Interviewer: What chemical problem does this site pose?

Designer: It mixes greasy side chains with charged and polar ones across strands and loops, so a binder must cover the former while leaving partners for the latter. The target is the TUDOR domain-containing hypervirulence associated protein of the Pseudomonas syringae group. All structures and binding outcomes here are predicted, not measured.

Interviewer: The target sequence is: MTTAFNVGDAVRWNSEAGEIHGKVSKVHVKDVTFMGKHRPASKDAPQYEVKSDKTGHSALHHEGALEHA

The starting nanobody, numbered sequentially along its chain, is: QVQLQESGGGLVQAGGSLRLSCAASGHTSSIEITGWFRQAPGKEREFVGAIDWSGEETSYADSVKDRFTISRDNAKNTVYLEMNNLKPEDTAVYYCAASRDLLIDVLDASKYDYWGQGTQVTVSS

Computed backbone of the complex, before any changes:
Amino acid sequence: MTTAFNVGDAVRWNSEAGEIHGKVSKVHVKDVTFMGKHRPASKDAPQYEVKSDKTGHSALHHEGALEHA
Amino acid sequence: QVQLQESGGGLVQAGGSLRLSCAASGHTSSIEITGWFRQAPGKEREFVGAIDWSGEETSYADSVKDRFTISRDNAKNTVYLEMNNLKPEDTAVYYCAASRDLLIDVLDASKYDYWGQGTQVTVSS
Repeated sequence: MTTAFNVGDAVRWNSEAGEIHGKVSKVHVKDVTFMGKHRPASKDAPQYEVKSDKTGHSALHHEGALEHA
Repeated sequence: QVQLQESGGGLVQAGGSLRLSCAASGHTSSIEITGWFRQAPGKEREFVGAIDWSGEETSYADSVKDRFTISRDNAKNTVYLEMNNLKPEDTAVYYCAASRDLLIDVLDASKYDYWGQGTQVTVSS
């Protein structure tokens, strides 16, 4: 282990459009760049790629922004 | 497959404003990033800005920051480029492009899977 979420987990998070339901599609345990901005990531603090069930569009969130659905 | 079509280009005086549209059709749920590029005669294509389709982030080239705004209307599958305080050096063919991948180098044109045909913007002095 020991990430809080794994690929395939059903999750929910908040956006400007409201609460989104989706699934974890990737778990990043190394730093990533998103839209020209640095996003630190580690095994202890991953960055999660999540995909909306309704729209199919993705977002990038740390653990604290996600909840199990 | 995804098709992209730009519109809204034209002739405008310096200091003016113009809004471009990039309408997407086809398998639009696969799009993660839409970018705007431009190419002036005799120059290389350059990055203008980008937006993710979930609506969380935008990125802009320094030359257009504070003057250009990218927005989206997901109900219409359309991304907009609002250009204000236009200058003669903004004259170019403007292209929209889309990537299926969220985590790309948005400045790198080779990372975009789909491209529109372009719309001409001409800014007179």

How do they meet?

Designer: The binder's CDR1 hydrogen-bonds to target H57 and S58. CDR2 lies against target F34, M35 and H57, with salt bridges to K37 and R39. CDR3 lays leucines across the patch around target F34.

Interviewer: Does S59->P make a stronger binder than the start, or a weaker one?

Designer: Neither; it is predicted to bind about equally. This CDR2 position rests against target M35 as serine or proline. Binder I33 and D52 also settle against M35, without evident benefit. The start remains the running best.

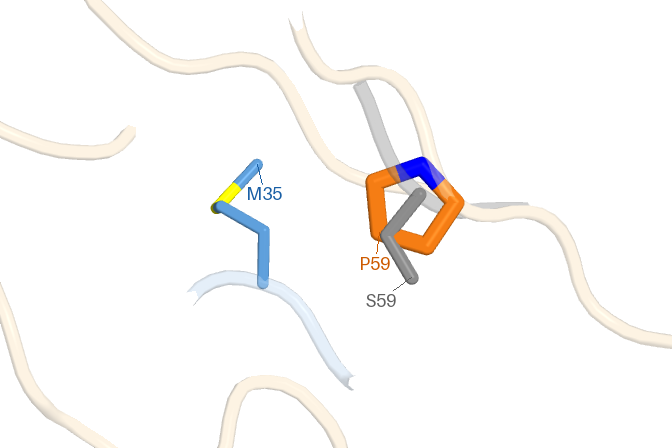
S59->P beside target M35, with the old side chain gray, the new one orange and target residues blue. Dashes in these pictures mark polar contacts in a single prediction; a bond that most other predictions lack is treated as absent in the text.

Interviewer: Is S54->G likely to harm binding?

Designer: No, it is predicted to help. The CDR2 serine has no consistent contact, whereas glycine brushes target H57, S58 and A59. Binder E32 gains a salt bridge to target K51, while binder E57 stops packing against M35. Glycine's small size and flexible backbone may let the loop settle closer. This becomes the running best.

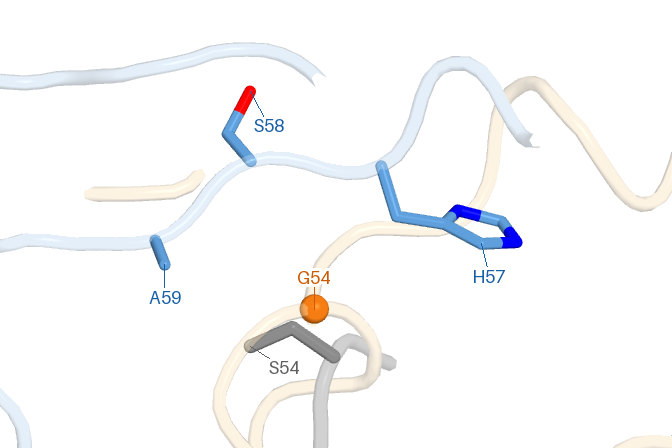
S54->G with target H57, S58 and A59.

Interviewer: What's the verdict on T58->K?

Designer: Neutral, with modelled binding about unchanged. The CDR2 threonine grazes target M35 and K37, and lysine grazes only M35. The position seems too peripheral for the added charge to matter, and the mutation is not kept.

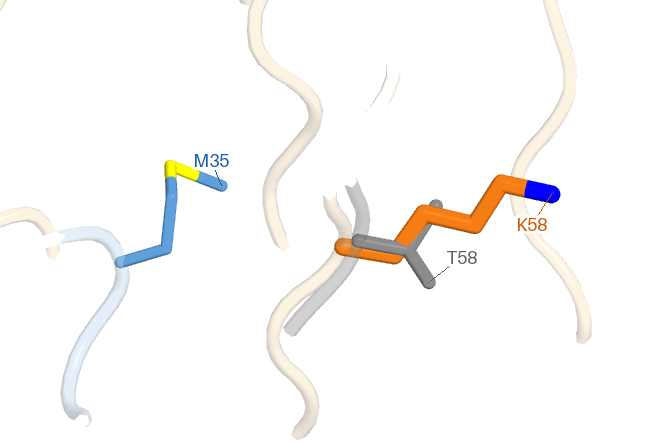
T58->K with target M35.

Interviewer: Does A50->V + S59->K make the binder stick better?

Designer: No, predicted binding is far worse. In CDR2, valine presses on target M35, which alanine only skims. In the running best, S59 packs against M35 and hydrogen-bonds to its backbone; lysine gives up both and lies against target G36. Binder L103 also loses target E49. Crowding around M35 is plausible, but either mutation could be responsible.

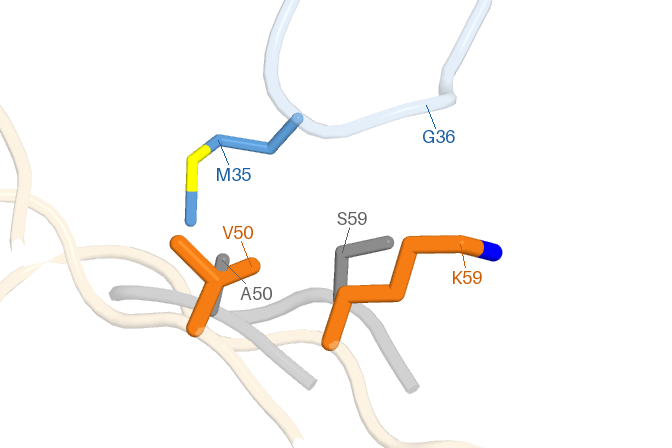
A50->V + S59->K with target M35 and G36.

Interviewer: Is I33->S + I51->L harmful or helpful to the complex?

Designer: Very harmful in the prediction, which finds no reliable binding arrangement. These isoleucines, in CDR1 and CDR2, make only glancing contact with target M35, too little to explain the loss. They may support the binder's own loops.

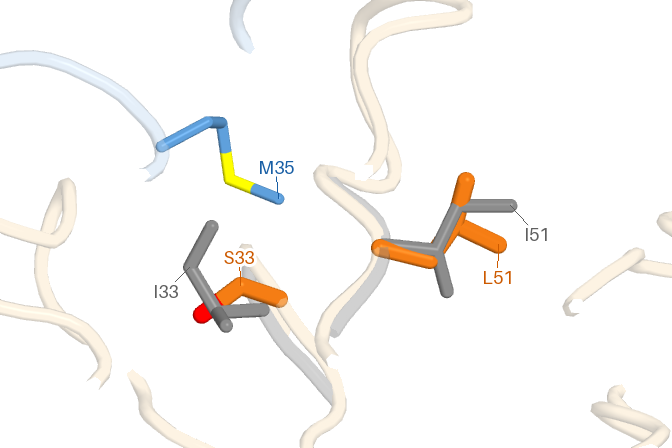
I33->S + I51->L near target M35, with the variant overlaid on the earlier design's pose.

Interviewer: How does T28->Y + D52->G change affinity?

Designer: It is predicted to lower it sharply. Position 28 in CDR1 just reaches target H57 either way. In CDR2, D52 packs against target F34, while glycine merely brushes M35. Binder L103 loses target E49, and new contacts from binder E56 to target E16 and binder E57 to M35 do not compensate. Uncovering F34 may matter, though neither mutation is isolated.

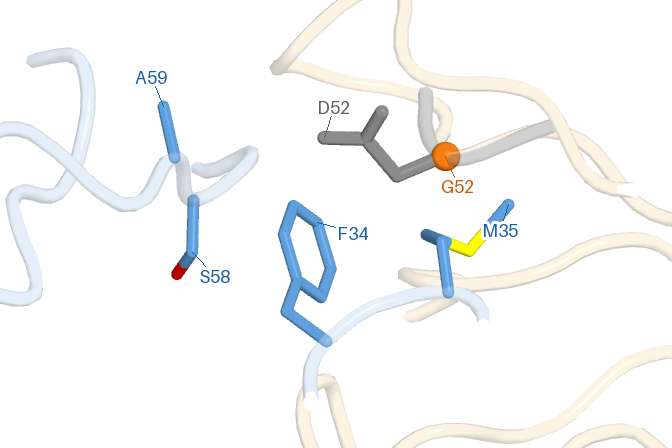
D52->G with target F34, M35, S58 and A59.

Interviewer: Is A50->L stronger or weaker than the running best?

Designer: Far weaker, as predicted, with no dependable placement on the target. Alanine sits at the edge of target M35, and leucine probably overfills that space. That fits the earlier variant carrying valine here.

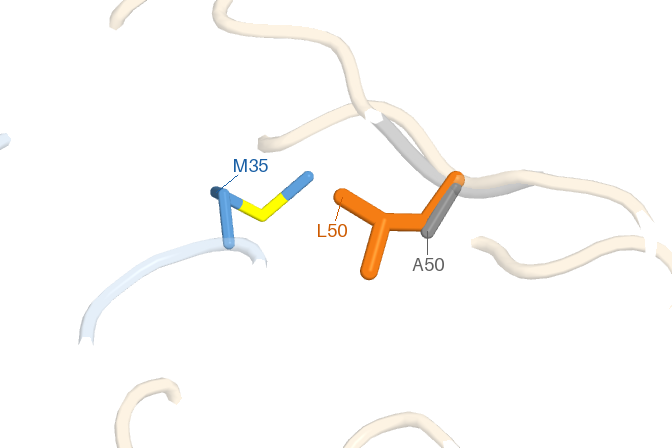
A50->L near target M35, with the variant overlaid on the earlier design's pose.

Interviewer: Is G55->R + L103->F likely to be harmful?

Designer: Yes, severely so in the model, where no convincing complex forms. G55 in CDR2 skims target S58 and A59, and L103 in CDR3 fits against target H28, F34 and E49. Both replacements add bulk, and either might obstruct the fit.

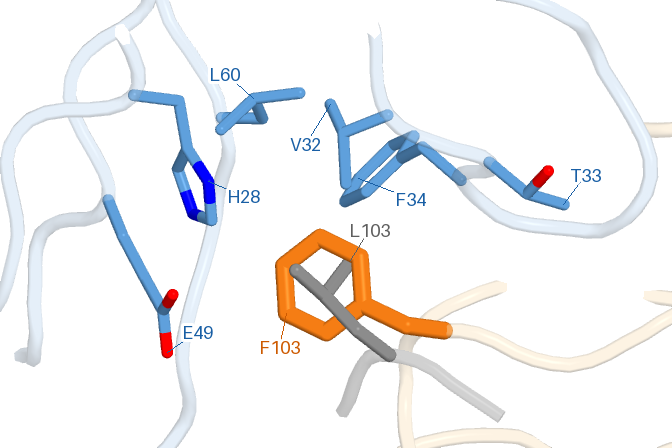
L103->F with target H28, V32, T33, F34, E49 and L60.

Interviewer: And the verdict on D52->M + G55->L?

Designer: Unfavourable, with much weaker predicted binding. Methionine extends the contact with target F34 to M35 and A59, and leucine adds a light touch on target H61. Binder E57 regains M35, but L103 loses target E49. The contacts don't explain so large a drop; perhaps the loop needs aspartate or glycine for its shape.

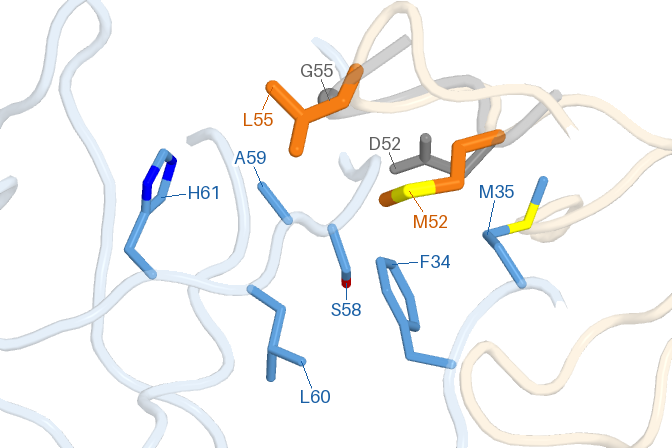
D52->M + G55->L with target F34, M35, S58, A59, L60 and H61.

Interviewer: Does E32->Y + I51->V improve the binder's grip?

Designer: No, predicted binding is much worse, and the binder's position becomes uncertain. E32 in CDR1 hydrogen-bonds to the side chain and backbone of target S58 and pairs with K51. Tyrosine lacks the carboxylate for that arrangement. I51 only grazes target M35, but shortening it could also contribute.

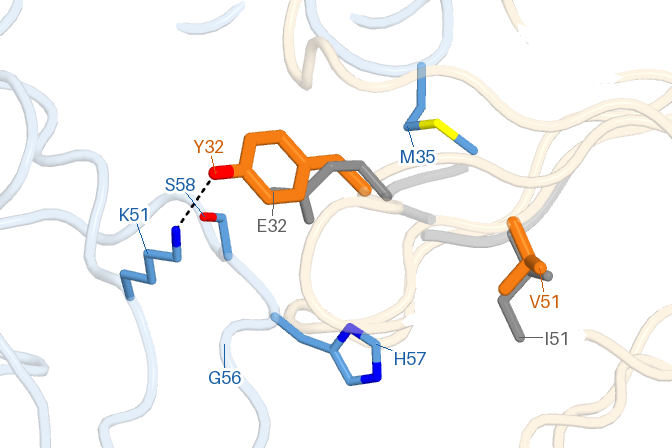
E32->Y + I51->V with target M35, K51, G56, H57 and S58.

Interviewer: Does S59->A + L103->I hurt or help?

Designer: It helps, according to the prediction. Alanine gives up the hydrogen bond to target M35 but still packs there. Isoleucine keeps target F34 and E49 and trades H28 for L60, a greasier partner that may suit it better. Binder E56 also no longer sits near the like-charged target E16. The credit belongs to the pair, and both join S54->G in the running best.

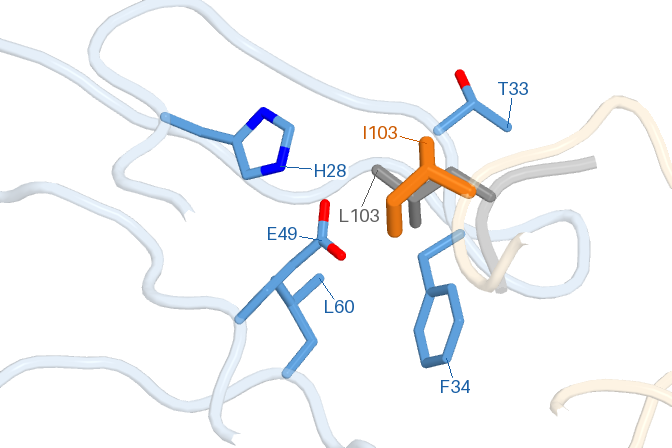
L103->I with target H28, T33, F34, E49 and L60.

Interviewer: What does I51->R + L102->Q do to affinity?

Designer: Predicted affinity falls steeply, and no credible docking emerges. L102 in CDR3 covers target F34, E49, S58 and A59, where a polar amide would probably be poorly accommodated. Arginine also puts a charge in place of I51, at the fringe of target M35, so the blame cannot be assigned.

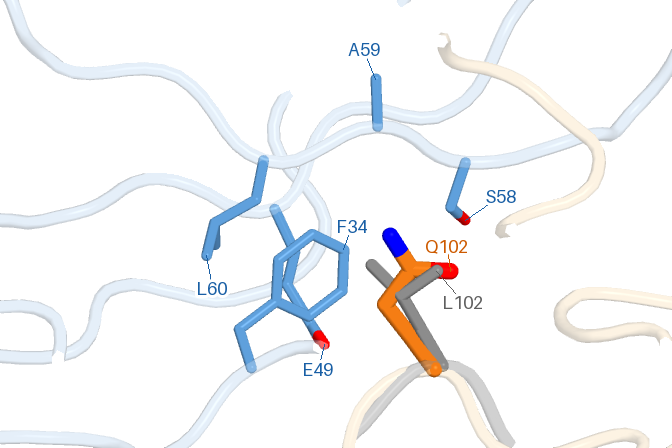
L102->Q with target F34, E49, S58, A59 and L60.

Interviewer: Is E32->Y + L102->I the stronger binder or the weaker?

Designer: Much the weaker in the model, again without a reliable pose. Tyrosine removes the carboxylate that bonds to target S58. Isoleucine stays greasy but branches closer to the backbone, which might spoil the fit against target F34. Both variants with Y32 fare badly, though each carries another mutation.

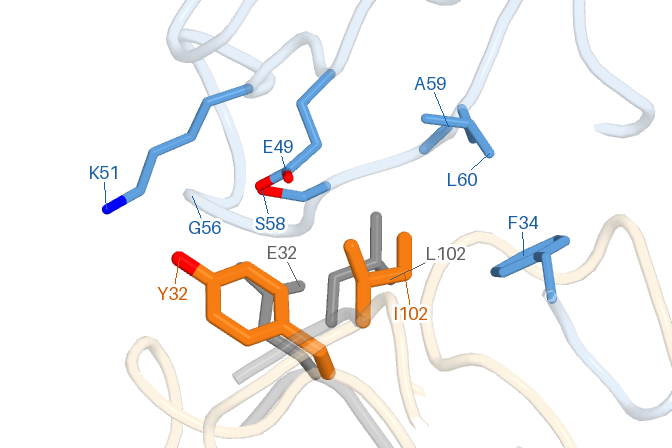
E32->Y + L102->I with target F34, E49, K51, G56, S58, A59 and L60.

Interviewer: Is G54->S + E57->Y likely to do harm?

Designer: Yes, a large loss of binding is predicted. Restoring serine removes the light contact with target H57 and S58. Tyrosine in CDR2 packs against target F34 and M35 but forfeits the glutamate's salt bridge to R39, and binder D52 leaves F34. Serine is already known to rank below glycine here, and the lost charge pair may add to the cost.

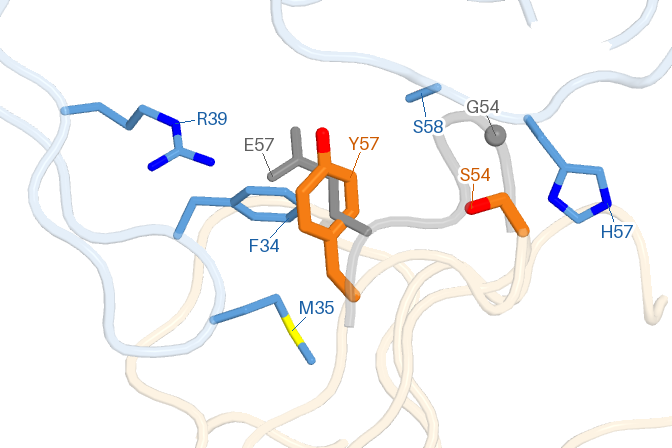
G54->S + E57->Y with target F34, M35, R39, H57 and S58.

Interviewer: What's the verdict on G54->P?

Designer: Unfavourable, with weaker modelled binding. Proline still brushes target S58 but loses H57, and binder D52 comes off target F34. Binder W53 gains a hydrogen bond to H57, and binder E57 gains M35 packing and a salt bridge to target K37, yet these are not enough. As with serine, I infer that the turn prefers glycine's freedom.

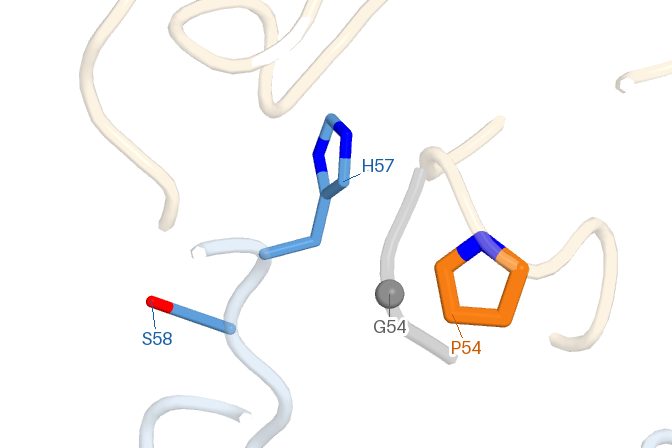
G54->P with target H57 and S58.

Interviewer: Does S29->Y + E32->H make it stick better?

Designer: No, it is expected to bind far worse. Position 29 in CDR1 skims target T55, G56 and H57 either way. Histidine packs against target H57 and S58 and keeps the bond to the S58 backbone, but loses the one to its side chain. Binder E57 regains M35, while binder E56 moves against the like-charged target E16. The lost bond and the repulsion could both matter.

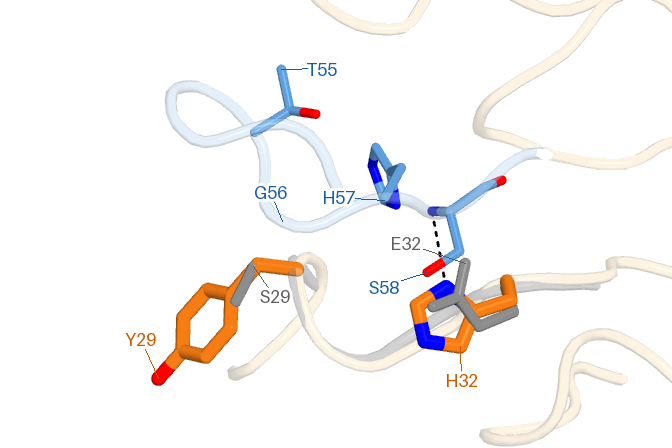
S29->Y + E32->H with target T55, G56, H57 and S58.

Interviewer: Which design is best overall?

Designer: S54->G + S59->A + L103->I, predicted to bind better than the start, with moderate confidence in its interface.

Its sequence is: QVQLQESGGGLVQAGGSLRLSCAASGHTSSIEITGWFRQAPGKEREFVGAIDWGGEETAYADSVKDRFTISRDNAKNTVYLEMNNLKPEDTAVYYCAASRDLIIDVLDASKYDYWGQGTQVTVSS

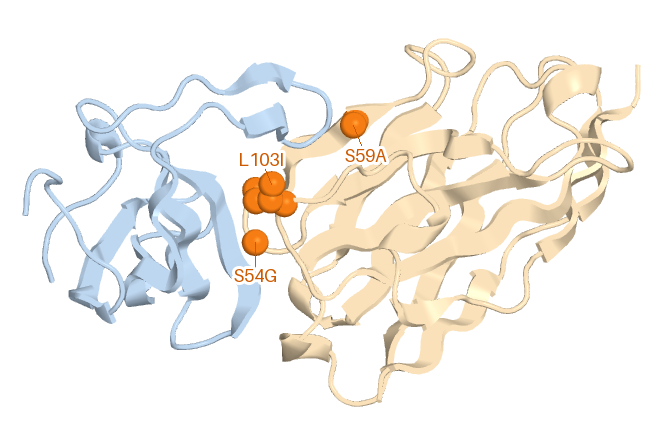
The final complex, with the target pale blue, the binder pale orange and side chains that differ from the start as orange spheres.

Interviewer: So what does this target want from a binder?

Designer: The predictions favor aliphatic side chains, L102 and I103, over the patch formed by target F34, E49, A59 and L60, with binder D52 also against F34. Along the target's strand, they favor the backbone of binder I31 bonding to H57, W53 packing against it, and the E32 carboxylate bonding to S58. Binder E57 supplies the negative partner for target R39. Small residues suit CDR2: glycine at 54, and alanine at 50 and 59 beside target M35.

They disfavor leucine at binder position 50 and serine or proline at 54. Less certainly, because those mutations come in pairs, avoid enlarging G55, putting a polar residue at 102 or an aromatic one at 103, or replacing E32, I51, D52 or E57. Extra contacts alone do not ensure better predicted binding.